# Designing a minibinder for a Cav p 2.0101-like lipocalin

The target is a Cav p 2.0101-like lipocalin from Muridae.

Target sequence: MEALWLALVFTWICSRSGSNGQLNVTQISGDWHTIAIAATEIDVITDDGLLKLFFRHLECSKQCKEIILTFYGEVDEECEKFEVKAQNRYLDWFTFTYSGDRYFKIKYVSSASMIIFGYYLKDELYSKYVFILLGKGNSVSEADQQKFTDAYNSIGMSKENVRYLLDKDICPK

Starting binder: MRRLRKIFRRVVRKTRRAIRSGELAQLNLAKEDLEVVYAKLLEARETADEAERRVIERQLAEIEELKEEVEEAIARAEAEQAQ

Here is the predicted structure of the unmutated complex.
């Protein structure tokens, strides 16, 4: 009786985990490093770009209703550390403040890689988008690279929208 | 409120264009845009007065309908690619 009931509850949770908020803290929390970023507007991820972000850590709290993001931004070739709290607002969207309001969702996460989709408004006129590929190490598998390529292609981005940033990460470990 | 209303109108127009075009990339973007605007409207509703709340409730309902239309359009476009 109890074993069957637990199996039914577990099955129900697994069936609903496709796009719902069942975020496994083990999958998301941990040390992460920026591998690549794709952006509709390349200027935000080059040189002193506002979204040229070098991630270090994500930490879930309140069962991932909140995520603390730790990353460096680069201004004038100097690294500045940010710790920002993102809150789950609607469905799988998180919001946080970083030079304005930012929205993001986690599109994919595995033991080795994560893909974040970000959204912002430029000049209140145009929606702009960013994909961030995070890795546990200094590289990702060919399969995970393909997932990243498929993600940014799905909204019409191409190779010209991408910057690989490991060689540019001069910020503290 | 004025900024959010501009964003709402722009997203609705872009979404209707995406539905007419049937292009998967445009439809995928429209889905994301609708979800973000919905989230912004929910937050605005928390502090809205009664008149503003009524406007927001109509906008939320319109986004819900559009999201269903977008998802149907995505399904059609994906079915055509499988052919």
């Amino acid at each position: 009786m109890e074993a069957l009931w637990l199996a039914l509850v577990f099955t129900w949770i697994c069936s609903r985990s496709g796009s719902n908020g069942q975020l496994n803290v083990t999958q998301i929390s941990g040390d992460w490093h920026t591998i690549a970023i794709a952006a509709t507007e390349i200027d935000v991820i080059t040189d002193d770009g506002l979204l040229k972000l070098f991630f270090r850590h994500l930490e879930c709290s309140k069962q991932c209703k909140e995520i603390i993001l730790t990353f460096y931004g680069e201004v004038d070739e100097e690294c500045e550390k940010f710790e920002v709290k993102a809150q789950n607002r609607y469905l799988d969207w998180f919001t946080f403040t970083y030079s304005g309001d930012r929205y993001f969702k986690i599109k994919y996460v595995s033991s080795a890689s994560m893909i974040i989709f970000g959204y912002y408004l430029k000049d209140e006129l145009y929606s702009k988008y960013v994909f961030i590929l995070l890795g546990k190490g200094n590289s990702v598998s060919e399969a995970d690279q393909q997932k990243f390529t498929d993600a940014y292609n799905s909204i019409g981005m191409s190779k010209e929208n991408v910057r690989y940033l490991l060689d540019k990460d001069i910020c503290p470990k | 409120m004025r900024r959010l209303r501009k964003i709402f109108r722009r997203v609705v127009r872009k979404t209707r264009r995406a539905i007419r075009s049937g292009e998967l990339a445009q439809l995928n973007l429209a889905k994301e845009d609708l979800e973000v605007v919905y989230a912004k409207l929910l937050e605005a509703r928390e502090t809205a007065d009664e008149a503003e709340r009524r406007v927001i409730e109509r906008q939320l309902a319109e986004i819900e309908e559009l999201k269903e239309e977008v998802e149907e359009a995505i399904a059609r476009a994906e079915a055509e690619q499988a052919q």

All structures and binding effects described here are computed predictions, not laboratory measurements.

## Mutant 1

The binder's K14 (helix 1) and D33 (helix 2) both hydrogen-bond to target Y129. With K14->E and D33->S, would the binder be predicted to hold on more firmly?

Result: No, far less firmly, so the starting design remains the incumbent. S33 still bonds to Y129, but E14 loses touch with the target, and binder E32 and E35 lose contact with target W93 and L91, respectively. The charge reversal may be responsible, though neither replacement is tested alone.

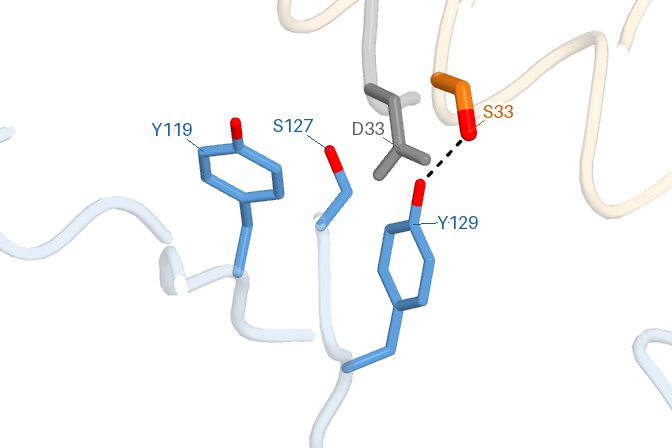
D33->S beside target Y119, S127 and Y129, with the old side chain gray, the new one orange and target residues blue. Only one of the repeated predictions is pictured each time, with dashes for its possible hydrogen bonds; the text counts only contacts that most of the models share.

## Mutant 2

Binder A25, in helix 2, rests against target I155, while K14 bonds to target Y129. Do K14->I and A25->S sacrifice predicted binding strength?

Result: Yes, strength is sacrificed. S25 still meets I155, but I14 cannot hydrogen-bond to Y129. That loss, or a polar serine beside a greasy isoleucine, could explain the decline.

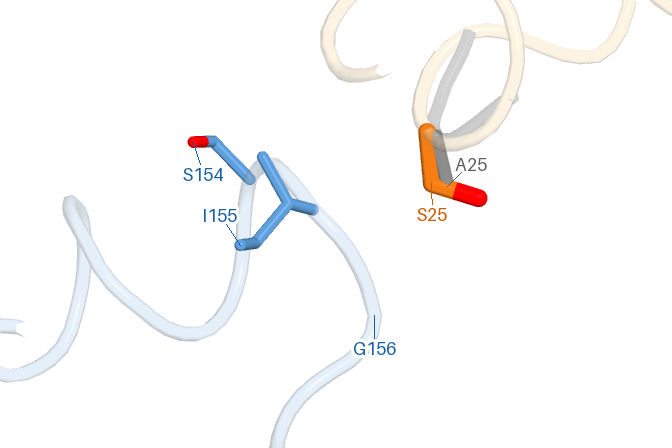
A25->S near target S154, I155 and G156, with the old binder laid onto the new pose.

## Mutant 3

In binder helix 2, L24 grazes target S154, K40 touches target Y103, and L42 touches target Y90. Binder E32 lies against target W93 and F117 and forms salt bridges to K105 and K107. Should L24->M, E32->D, K40->L and L42->V be avoided?

Result: As a set, yes: predicted binding drops sharply. M24 changes little, D32 keeps the salt bridges and L40 adds target L125, but V42 loses Y90. The binder repositions, perhaps to accommodate the shorter aspartate, and helix 1 loses packing against target E124 and L125.

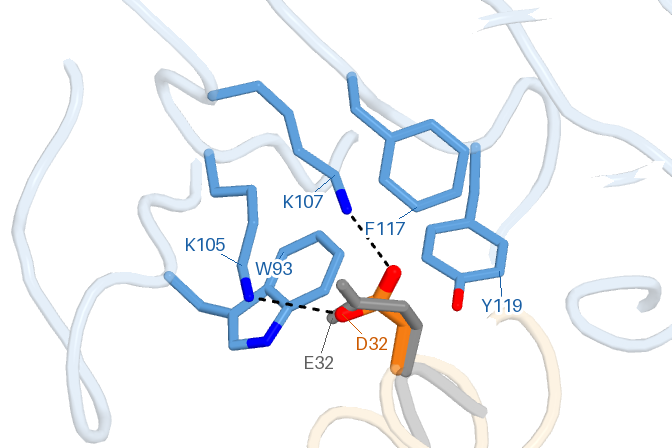
E32->D among target W93, K105, K107, F117 and Y119, with the old binder laid onto the new pose.

## Mutant 4

In helix 2, binder E35 pairs with target K105, hydrogen-bonds to W93 and touches Y90 and L91, close to acidic D92. Binder V36 nestles among target W93, Y103 and Y119. Would E35->R and V36->I give a firmer predicted hold?

Result: No, a much weaker one, with no reliable placement of the binder. Arginine would plausibly repel K105, and isoleucine may crowd the aromatic rings.

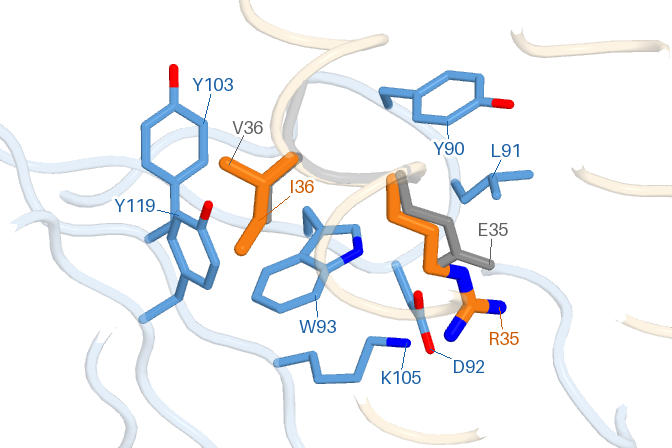
E35->R and V36->I near target W93, Y103, K105 and Y119, with the mutant laid onto the earlier design's pose.

## Mutant 5

Along helix 2, binder L29 contacts target Y129 and I155, and binder A39 contacts target Y90. Do L29->F and A39->K cost predicted strength?

Result: Yes, a great deal, and the binding position becomes uncertain. Either larger side chain might obstruct the helix's approach.

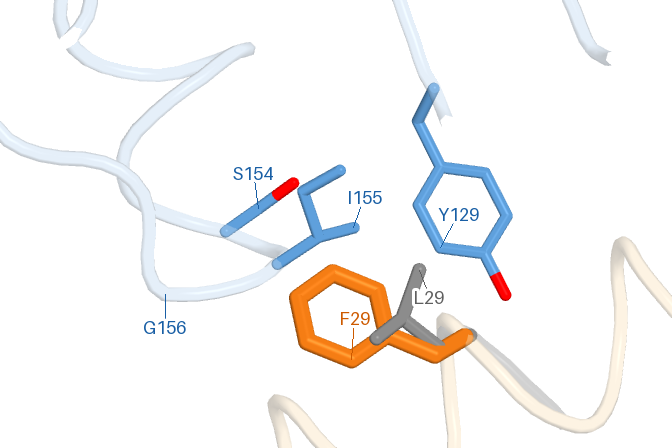
L29->F near target Y129 and I155, with the mutant laid onto the earlier design's pose.

## Mutant 6

Binder A25 touches target I155, whereas binder R53, in helix 3, has no lasting target contact. Should A25->P and R53->Q be avoided?

Result: No, they boost predicted binding, and this mutant becomes the incumbent. P25 touches target G156 as well as I155. Its compact, nonpolar ring may fit this patch and steady the early part of helix 2, although Q53, still clear of the target, could contribute indirectly.

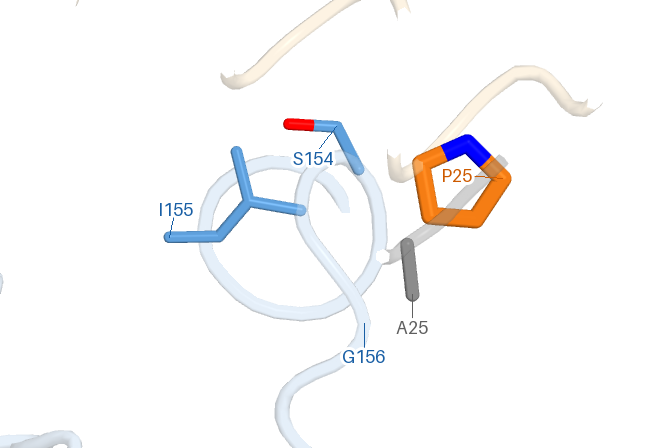
A25->P beside target S154, I155 and G156.

## Mutant 7

Binder E35 bonds to target W93 and K105, while V36 sits among target W93, Y103 and Y119. With E35->W and V36->Y, is a firmer grip predicted?

Result: No, a far looser one. Y36 keeps those aromatic neighbors and W35 hydrogen-bonds to target D92, but the bonds to W93 and K105 vanish and the binder moves. Added bulk seems a poor substitute for the glutamate's pairing.

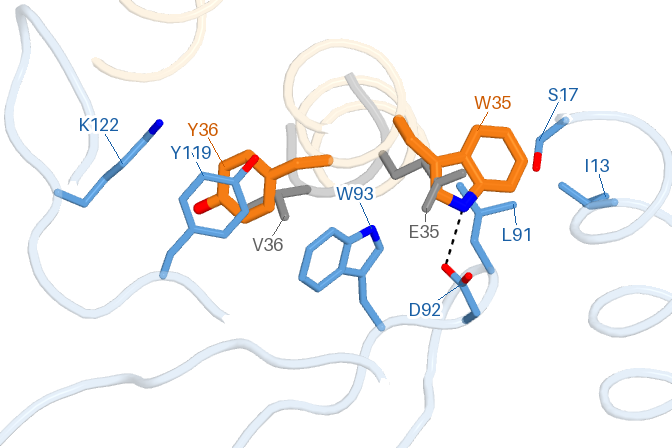
E35->W and V36->Y near target L91, D92, W93 and Y119.

## Mutant 8

Binder Y38 and A39, in helix 2, lean on target Y90. Binder R17 (helix 1) and A61 (helix 3) make no steady contact. Do R17->E, Y38->M, A39->T and A61->D sacrifice predicted strength?

Result: No, strength improves, and all four pass into the new incumbent. M38 keeps Y90, T39 adds target Y103, and binder E43 gains a salt bridge to target R89 and a hydrogen bond to Y103. E17 and D61 stay clear of the target. Better seating of this end of helix 2 may outweigh the loss of binder K14's bond to target Y129, but no replacement can be credited individually.

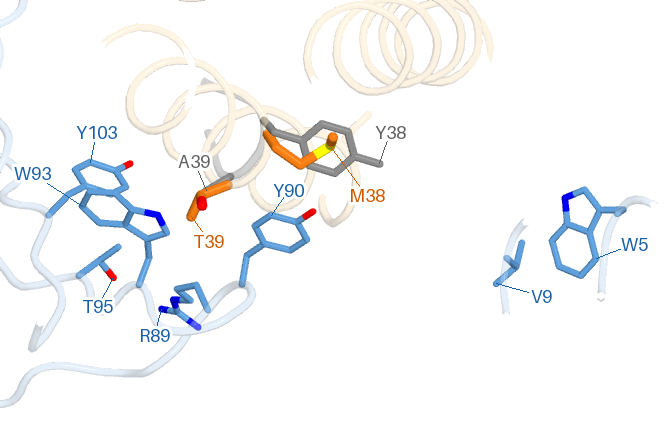
A39->T and Y38->M near target R89, Y90, W93 and Y103.

## Mutant 9

Binder L29 lies against target Y129 and I155, and E35 bonds to target W93 and K105. Should L29->I and E35->L be avoided?

Result: Together, yes: predicted binding falls steeply. I29 keeps its partners, but L35 merely brushes target L91 and W93. The binder shifts, and its E32 loses target K107. Removing the charge at 35 is the likelier cause.

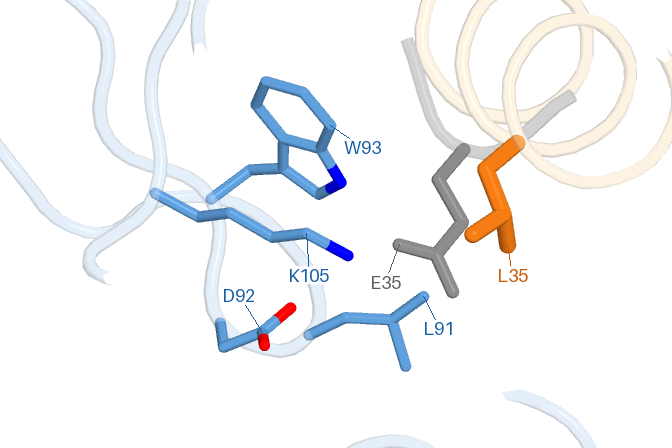
E35->L beside target L91, D92, W93 and K105.

## Mutant 10

In helix 2, binder M38 touches target Y90, and E43 bonds to target R89 and Y103. Would M38->K and E43->R tighten the predicted hold?

Result: No, it loosens. K38 still touches Y90, and R43 keeps Y103 while pairing with target D101. However, R43 puts positive charge beside R89, which may outweigh the new salt bridge.

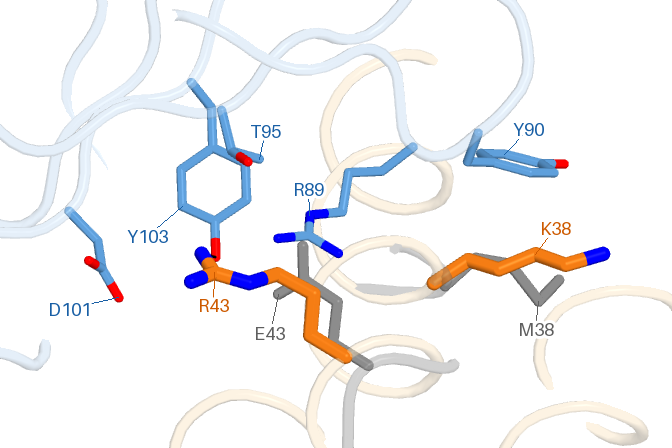
E43->R and M38->K near target R89, Y90, D101 and Y103.

## Mutant 11

Binder R3, in helix 1, pairs with target E124, and E32 with target K105 and K107. Binder V36 and K40 both touch target Y103 and Y119. Do R3->D, E32->D, V36->A and K40->E give up predicted strength?

Result: Yes, by a wide margin. D3 loses its salt bridge and A36 loses Y103, though D32 keeps both lysines. The binder resettles with A36 and E40 bonded to target Y126, which apparently cannot offset the lost charge pairing and packing.

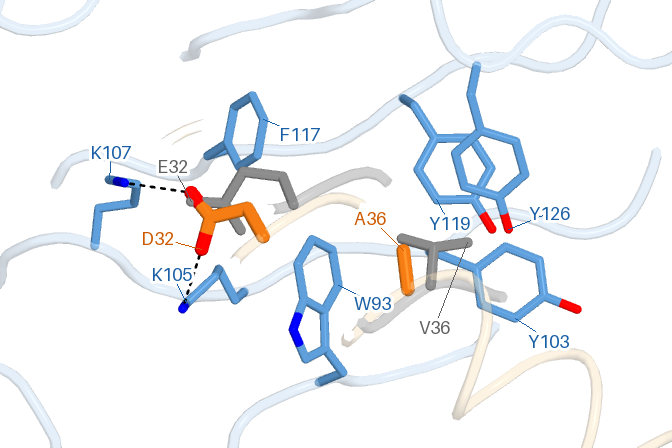
E32->D and V36->A near target W93, Y103, K105, K107 and Y126.

## Mutant 12

Binder R3 pairs with target E124, P25 touches target I155, and K40 touches target Y103 and Y119. Binder K67, in helix 3, grazes target L91. Should R3->Q, P25->F, K40->T and K67->R be avoided?

Result: In combination, yes: predicted binding drops. The binder moves, with F25 spanning target S154 to G156, T40 bonding to target Y103 and Y126, and R67 reaching target W12. Q3 forms no salt bridge and binder M38 leaves target Y90, losses that may exceed the gains.

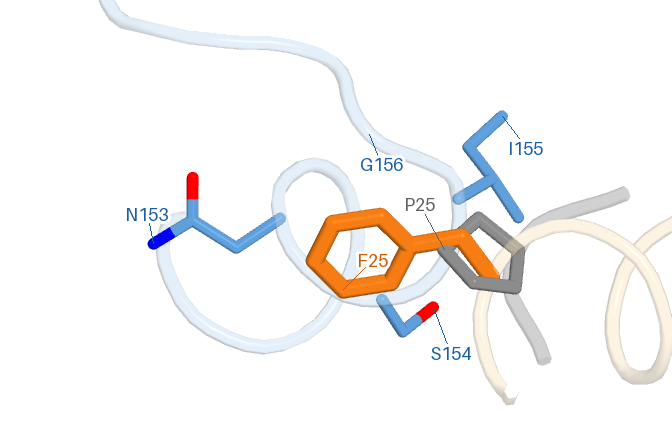
P25->F beside target N153, S154, I155 and G156.

## Mutant 13

Binder M38, T39, K40 and E43 cover target R89, Y90, Y103 and Y119. With M38->F, T39->W, K40->I and E43->Y, would the modelled hold be firmer?

Result: No, much weaker. F38 meets target W12, W39 lies across target Y90, L91 and W93, and I40 keeps Y103. Y43 touches R89 without a salt bridge. The large rings probably displace the helix, since binder V36 loses Y103 and E32 loses W93.

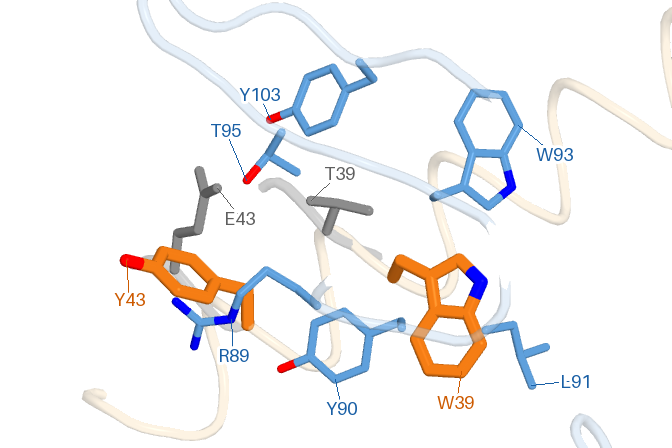
T39->W and E43->Y near target R89, Y90, W93 and Y103.

## Mutant 14

Binder I7, in helix 1, touches target L121, and E35 pairs with target K105. Binder T39 touches target Y90 and Y103, and K40 touches Y103 and Y119. Do I7->V, E35->Q, T39->A and K40->M sacrifice predicted strength?

Result: Yes, heavily. The binder shifts, although V7 and M40 keep their partners. Q35 still bonds to target W93 but loses the K105 salt bridge, while A39 and binder E43 both lose Y103. Glutamate's shape without its charge may not suffice.

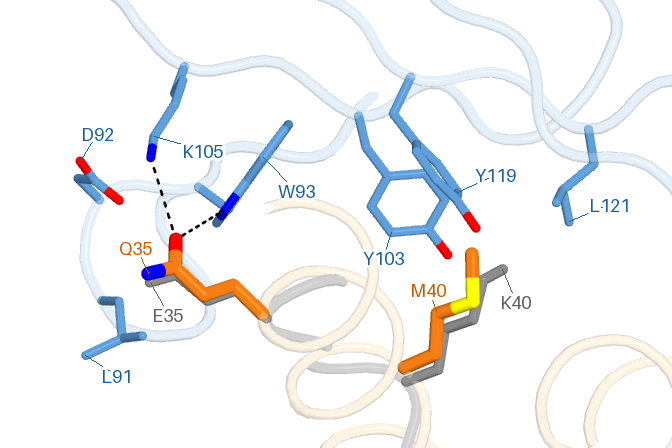
E35->Q and K40->M near target W93, Y103, K105 and Y119.

## Mutant 15

Binder D33 hydrogen-bonds to target Y129, and K40 lies against target Y103 and Y119. Should D33->S and K40->M be avoided?

Result: No, predicted binding improves, and both enter the new incumbent. In a shifted arrangement, S33 bonds to target Y119 and touches L125 and Y126, while M40 contacts target Y103, K122 and L125. Binder R3 trades target E124 for D123. Small serine and uncharged methionine may suit a closer fit to this target loop. Each has appeared in a much weaker mutant, so context evidently matters.

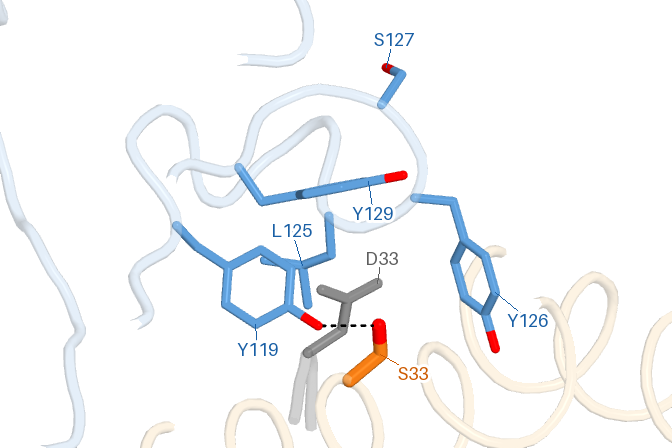
D33->S beside target Y119, L125, Y126, S127 and Y129.

## Mutant 16

Binder R3 now pairs with target D123, near K122, and E35 bonds to target W93 and K105. Would R3->N and E35->A make the predicted hold firmer?

Result: No, weaker. N3 hydrogen-bonds to D123, and A35 still touches target Y90 and W93, but both salt bridges disappear, probably explaining the decline.

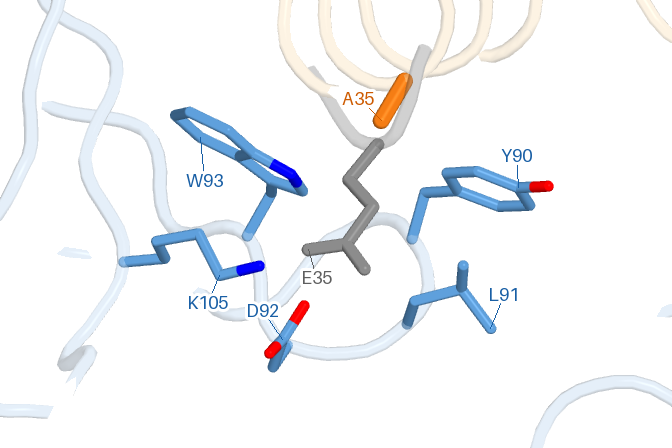
E35->A near target Y90, L91, D92, W93 and K105.

## The final design

Mutant 15 is the best overall, predicted to bind far better than the start, with a confidently modelled interface. It carries R17->E, A25->P, D33->S, Y38->M, A39->T, K40->M, R53->Q and A61->D.

Final binder: MRRLRKIFRRVVRKTREAIRSGELPQLNLAKESLEVVMTMLLEARETADEAEQRVIERQLDEIEELKEEVEEAIARAEAEQAQ

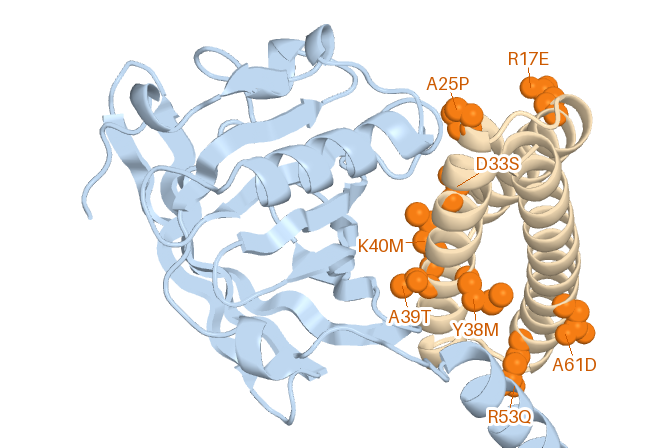
The final complex, with the target pale blue, the binder pale orange and side chains that differ from the start as orange spheres.

## What this target wants

The predictions favor an interface carried by binder helix 2, with glutamates facing the target's positive charges: E32 at K105 and K107, E35 at K105, and E43 and E46 at R89. Every mutant replacing binder E32, E35 or E43 fares worse, though always with other replacements present.

Around these charges, the favored side chains are modest in size or flexible. Binder P25 and L29 meet target I155, V36 fits among target W93, Y103 and Y119, and M38, T39 and L42 cover the patch around target Y90. Binder S33 and M40 together engage the target's K122 to Y126 loop, supported by R3, I7 and R10 from helix 1.

The predictions argue against neutralizing or reversing the interface glutamates, shortening binder E32, and crowding helix 2 with large aromatic rings.